# A helical minibinder against bacterial serine acetyltransferase

The target, bacterial serine acetyltransferase: MRYKKDIQRYKEYSKSSALLLVLTQQGLWALFVYRFFNAIYRSTMPKIVKAPLLVVGVFFQKWIEVITGITLPYAATIGEGLYIGHYSGIIISPETVIGKHCNISQGVTIGVSGRGAHRGVPTIGNRVYMAAGAVIAGGINVGDGAVIGANSLVITDVKEGTTVLGVPAKMVSAKDSKDYI

The starting binder, 94 residues long: HHILVAKLSEKAQKKIKKELTKIAIKGHKIAMKILKRDLAKLKRELKRLEANPGAKGGKAKIKKTKQDIKDTKELMKDFPPFLAIVLILLRIIF

Computed backbone of the complex, before any changes:
């Protein structure tokens, strides 16, 4: 169950019980709503059944956005085990792809860049650490195990297992995300 | 978007809560019935595919059907707790 893997990530950082984490961690509130409506979105149910449920999903997603400051559209593709370190200021576009076992901190924006045929949305690999205030934009690839430094503007591909930092972000180290995740 | 709710009388708000509660419960029952039917169909399809594993694209179809079964089971497990959350929120809001 993908949501159980998300909870498990939070347990790696806390001694609290799973129940206490689910009740107190706003990231897990946003993830539950995302996981539930994403599962409906991906399900084999007929469109006539899905459509009303996904309309309800839009209302729940708007409400959770207001409460948590976290935007996780149900159409986004997010692998299991997402850890949201702090809530608020997190914006993810609907076409975003994020791999498994990633970390997102507060203030991270993952967005569209370009128009028409040049329009692109980021594809983010597995075990990527996205530090506070990072902006990742455009049809770029962020390689597995990358580290995105705080307040960095990432608009070009990021090589797997490297650390990038700055505006615009550039490689500053061959150190991977192992010690951050 | 909350303006209409804020302007309504307590009596009107209770009526809206009651109707939304009915819709949520009915929608849940319908969705669970459909998911149960879909799960049964997927299990029958898996049995057919496994009986003829050498058929064109059979291994890929088996893998996809197994994943669809898993996803359907997970969604069925998540519906009851989601309904509970909806009902709790309706009590808090109204």
């Amino acid at each position: 169950m993908r949501y159980k893997k998300d909870i498990q990530r939070y347990k790696e950082y806390s001694k609290s019980s799973a129940l206490l984490l689910v009740l107190t961690q706003q990231g897990l509130w946003a993830l539950f709503v995302y996981r539930f409506f994403n599962a409906i979105y991906r399900s084999t149910m007929p469109k006539i059944v899905k459509a009303p449920l996904l309309v309800v999903g839009v209302f729940f997603q708007k409400w959770i956005e207001v409460i948590t400051g976290i935007t996780l559209p149900y159409a986004a593709t997010i692998g299991e085990g997402l850890y949201i370190g702090h809530y608020s200021g997190i914006i993810i576009s609907p076409e975003t792809v994020i791999g498994k076992h990633c970390n997102i901190s507060q203030g991270v924006t993952i967005g569209v860049s370009g128009r028409g045929a040049h329009r692109g949305v980021p594809t983010i690999g597995n075990r990527v650490y996205m530090a506070a205030g990072a902006v990742i934009a455009g049809g770029i690839n962020v390689g597995d195990g990358a580290v995105i430094g705080a307040n960095s503007l990432v608009i070009t591909d990021v090589k797997e297992g490297t650390t990038v930092l700055g505006v615009p972000a550039k490689m500053v180290s061959a150190k991977d995300s192992k010690d951050y995740i | 978007h909350h303006i209409l709710v804020a302007k309504l009388s307590e009596k009107a708000q209770k009526k809206i809560k009651k109707e939304l509660t009915k819709i949520a419960i009915k929608g849940h029952k319908i969705a669970m019935k459909i998911l149960k039917r879909d799960l049964a169909k997927l299990k029958r399809e898996l049995k057919r595919l496994e009986a003829n594993p050498g058929a064109k694209g059979g291994k890929a179809k088996i893998k996809k059907t197994k994943q669809d079964i898993k996803d359907t089971k997970e969604l069925m497990k998540d519906f009851p707790p989601f309904l509970a959350i909806v009902l709790i929120l309706l009590r808090i809001i109204f």

The site is a largely hydrophobic surface built from the target's helices, including Phe32, Phe36, Phe37, Ala39, Ile40, Val49, Leu53 and Phe60. Beside it lie a loop running from Ser43 to Pro46 and the target's first residues, Met1 and Arg2. The binder lays its second helix across the hydrophobic surface, while its first helix meets the loop at Met45.

All structures and binding outcomes here come from computation, not from measurement. Each design is made from, and compared with, the best one so far, called the parent sequence.

## The target loop and the patch around Phe36

The binder mutation Asp38→Glu, in the first helix, comes out far behind in the prediction. The aspartate only grazes target Thr44 and Met45, and with glutamate the binder cannot be placed reliably. Since the charge is unchanged, the extra methylene is the likely problem, although such light contacts hardly explain so large an effect.

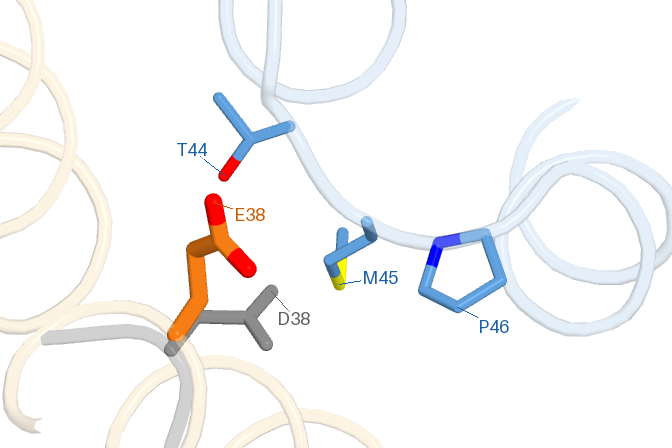
Asp38→Glu laid onto the parent's pose near target Thr44, Met45 and Pro46, with the old side chain gray, the new one orange and target residues blue. The close-ups each come from a single predicted structure, whose polar contacts are dashed; a bond that most other predictions lack is treated as absent in the text.

In the second helix, Leu75→Trp is predicted to destabilize the complex severely. The leucine nestles against target Phe36, Ala39 and Ile40, neighbors on one face of a helix. Tryptophan leaves the binding mode uncertain, probably because its broad, rigid indole needs more room than this patch offers.

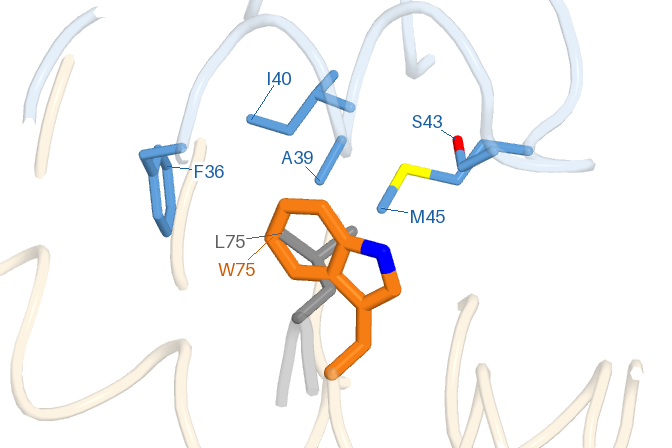
Leu75→Trp with target Phe36, Ala39, Ile40, Ser43 and Met45.

Leu75→His also falls far behind in the prediction. No dependable arrangement replaces the leucine's packing. Histidine is much smaller than tryptophan, so bulk alone is an unlikely explanation; a flat, polar ring may simply be a poor partner for these nonpolar side chains.

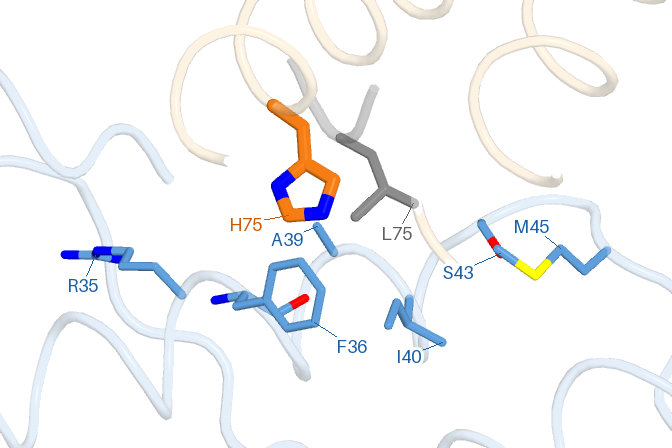
Leu75→His among target Arg35, Phe36, Ala39, Ile40, Ser43 and Met45.

One residue earlier, Glu74→Val brings a large predicted destabilization. The glutamate lies against target Met1 and hydrogen bonds to its backbone, whereas the valine design has no well-defined position on the target. Valine's side chain cannot make that bond, and its β-branching is less suited to a helix, so either could contribute.

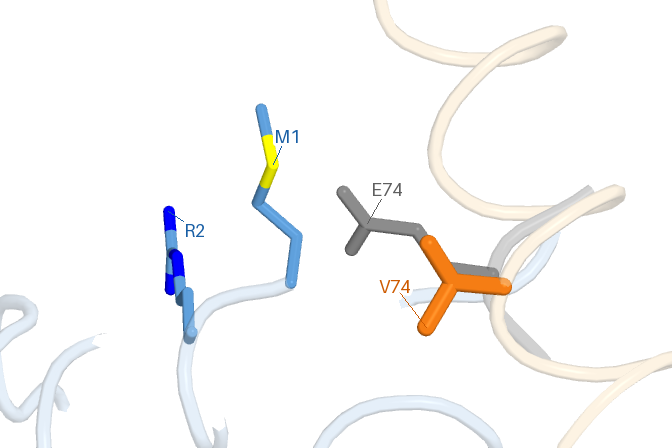
Glu74→Val beside target Met1 and Arg2.

With Leu75→Asn, the design ends up far behind in the prediction, and the starting binder remains the parent sequence. The model cannot settle on how this variant docks. Asparagine is close to leucine in shape, which points to polarity as the cause: an amide set against target Phe36, Ala39 and Ile40 would shed water without finding good hydrogen-bond partners.

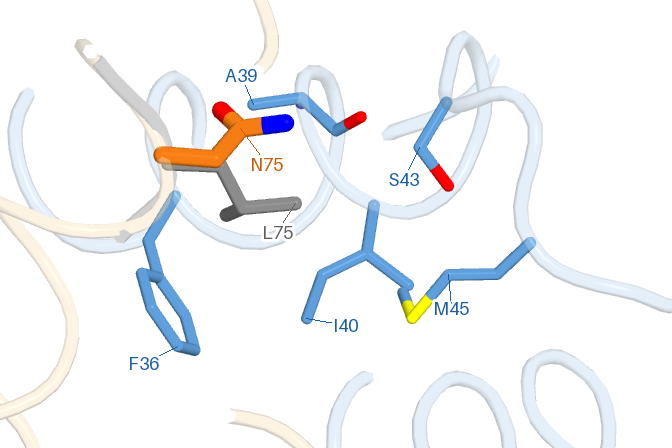
Leu75→Asn superimposed on the parent's pose, with target Phe36, Ala39, Ile40, Ser43 and Met45.

## Contacts with target Met45 and Phe32

Ile34→Val, in the first helix, is predicted to stabilize the complex and becomes the parent sequence. Isoleucine touches both target Met45 and Val49; valine, one carbon smaller, keeps Met45 in this model. Binder Asp38, a turn away, also gains a hydrogen bond to the Met45 backbone. The smaller side chain may let the helix sit more comfortably against the loop.

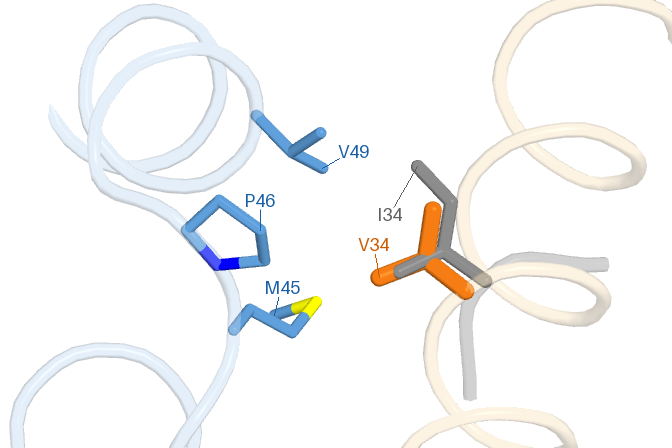
Ile34→Val next to target Met45, Pro46 and Val49.

The same substitution in the second helix, Ile85→Val, comes out about level in the prediction and is not kept. Isoleucine rests on target Phe32, which valine scarcely reaches, and a salt bridge between binder Glu74 and target Arg2 is lost as well. Neither contact appears decisive in this setting.

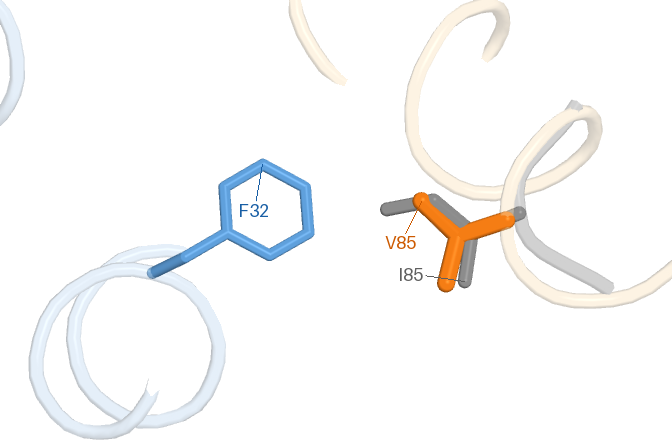
Ile85→Val alongside target Phe32.

## Along the binder's first helix

Lys41→Arg comes out ahead in the prediction and joins Val34 in the parent sequence. The lysine has no consistent contact with the target, while arginine just brushes Thr44. Binder Asp38 now leans on Thr44 too, giving up its bond to the Met45 backbone, and the salt bridge from binder Glu74 to target Arg2 drops out. The benefit may come from a different fit against the loop, since the arginine's own contact is so light.

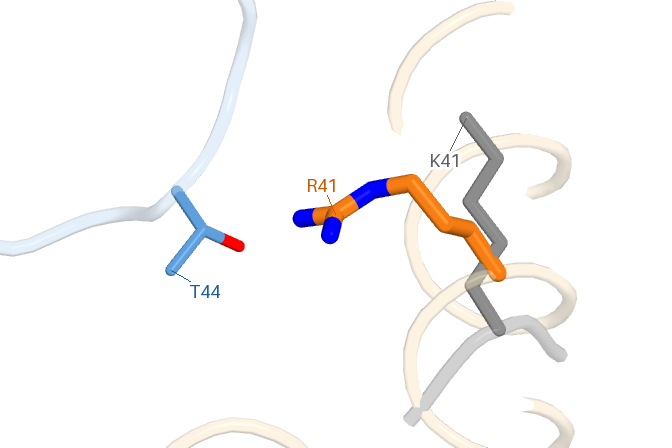
Lys41→Arg near target Thr44.

A turn farther along, Glu45→Lys leaves the predicted stability about the same, so glutamate stays. Neither side chain engages the target in any steady way, which probably explains why even a charge reversal is tolerated.

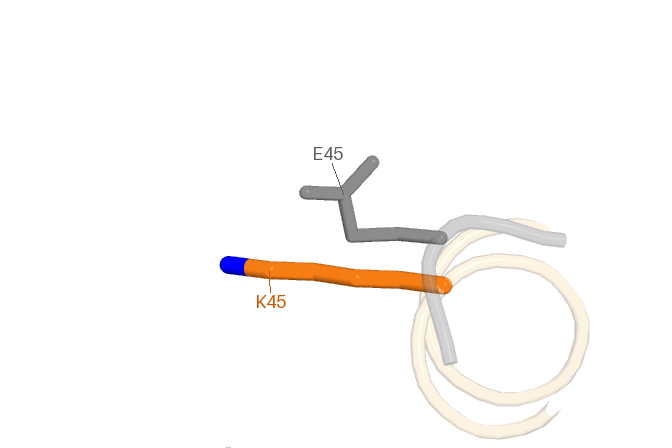
Glu45→Lys on the binder, with no target residue near enough to draw.

Leu49→Ala likewise ties, roughly, with the parent sequence in the prediction and is set aside. This binder position is off the interface with either residue. A hydrogen bond appears between binder Arg41 and target Thr44, but brings no evident advantage.

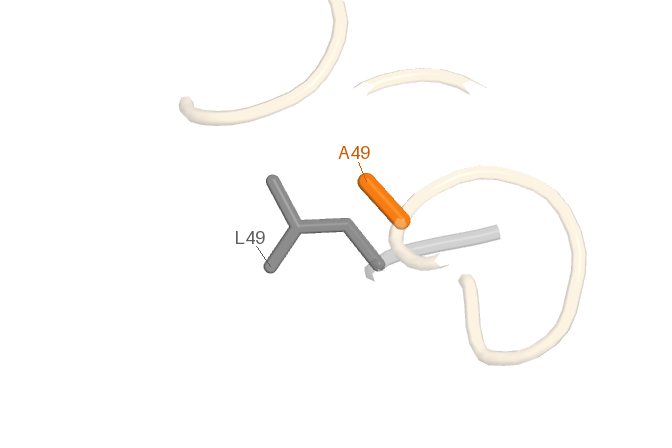
Leu49→Ala on the binder, with no target residue in drawing range.

Ala31→Ile is predicted neither to stabilize nor to destabilize the complex appreciably, and alanine is retained. Isoleucine turns a glancing contact with target Leu53 into real packing, and binder Leu89 picks up contact with target Phe60. Added hydrophobic contact often helps, and the structure does not show why it makes no difference here.

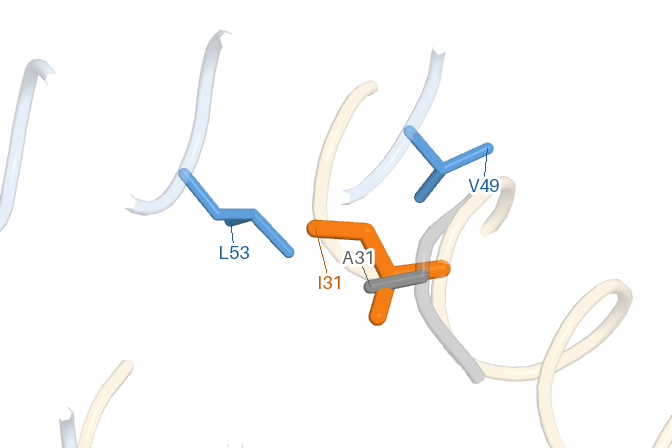
Ala31→Ile with target Val49 and Leu53.

## The aromatic surface and target Thr44

Back in the second helix, Leu75→Phe puts the design far behind in the prediction. Leucine's fit against target Phe36, Ala39 and Ile40 gives way to a complex with no trustworthy geometry. Phenylalanine is thoroughly nonpolar, so hydrophobicity is evidently not enough. Taken with tryptophan, histidine and asparagine, it suggests that this position needs both leucine's greasy character and its compact, branched shape.

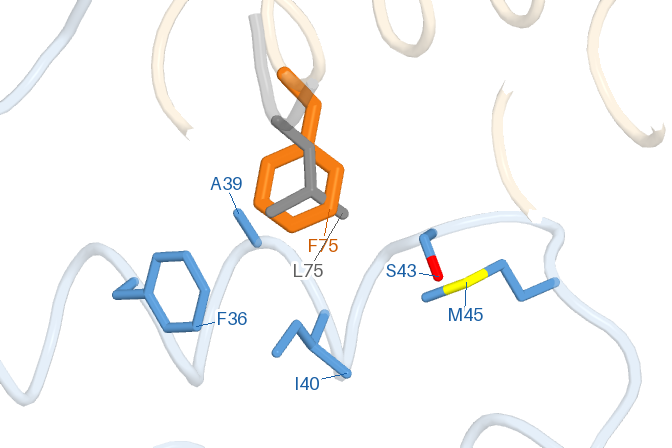
Leu75→Phe amid target Phe36, Ala39, Ile40, Ser43 and Met45.

Asp38→Asn is predicted to destabilize the complex greatly, so aspartate stays. Both residues hydrogen bond to target Thr44 and press against it, and binder Leu89 even gains contact with target Trp63, so the contacts do not account for the result. Asparagine keeps the size but loses the charge, whereas glutamate keeps the charge but adds length. A reasonable inference is that the position needs a carboxylate on a short side chain.

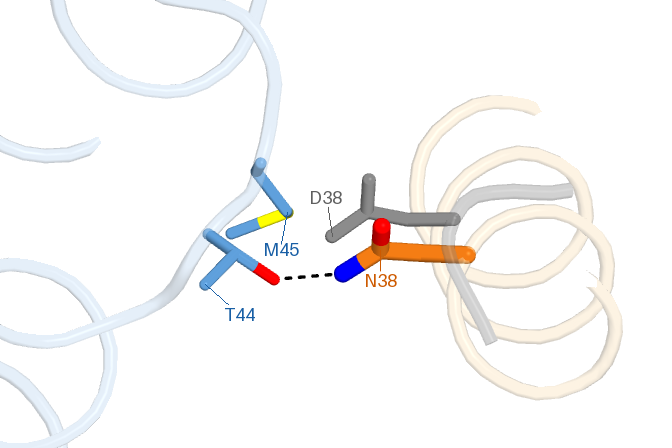
Asp38→Asn beside target Thr44 and Met45.

The Phe79→Ile design comes out behind in the prediction and is not carried forward. In the parent sequence, this ring on the second helix spans target Phe36, Ile40 and Leu53, while isoleucine reaches only Phe36. The shorter side chain seems unable to bridge that stretch of hydrophobic surface.

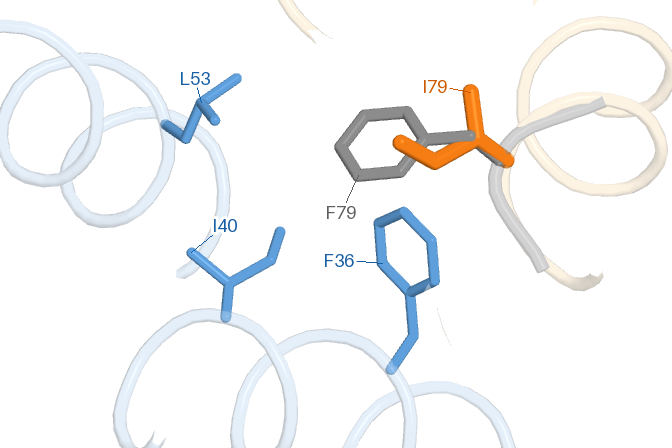
Phe79→Ile with target Phe36, Ile40 and Leu53.

Pro81→Val, also in the second helix, is predicted to stabilize the complex and is kept. Proline makes no lasting contact with the target, but valine sits against the ring of Phe32. Valine also restores the backbone NH that proline lacks, so a more regular helix could contribute alongside the new packing; this design does not separate the two.

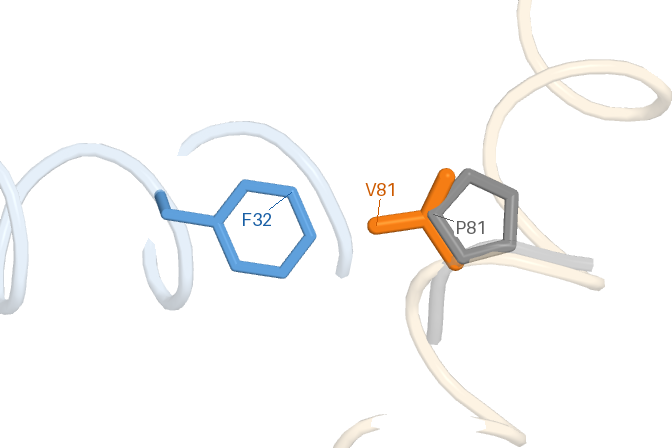
Pro81→Val next to target Phe32.

## The interface as a whole

The best design combines Ile34→Val, Lys41→Arg and Pro81→Val. It comes out far ahead of the starting binder in the prediction, and its interface is modelled with confidence.

Its sequence: HHILVAKLSEKAQKKIKKELTKIAIKGHKIAMKVLKRDLARLKRELKRLEANPGAKGGKAKIKKTKQDIKDTKELMKDFPVFLAIVLILLRIIF

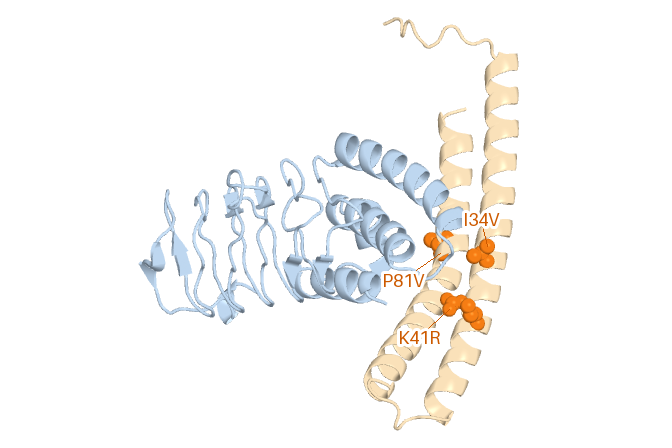
The whole final complex, with the target pale blue, the binder pale orange and the side chains that differ from the start as orange spheres.

The predictions favor a binder whose second helix presents a closely fitted hydrophobic face. That means leucine at 75 against target Phe36, Ala39 and Ile40, and a side chain with phenylalanine's reach at 79, extending to Leu53. Binder Phe82, which is never varied, covers target Phe36, Phe37 and Phe60. By target Phe32, valine is preferred to proline at binder position 81, and either isoleucine or valine serves at 85.

At the edges, they favor glutamate at binder position 74, bonded to the backbone of target Met1, and aspartate at 38, bonded to target Thr44, with arginine nearby at 41. Valine is preferred to isoleucine at 34, where in the final model it touches both target Met45 and Val49.

The changes to avoid, by these predictions, are aromatic or polar residues at binder position 75, a longer or neutral side chain at 38, valine at 74 and isoleucine at 79. Binder positions 31, 45 and 49 appear more forgiving, at least toward the one substitution tried at each.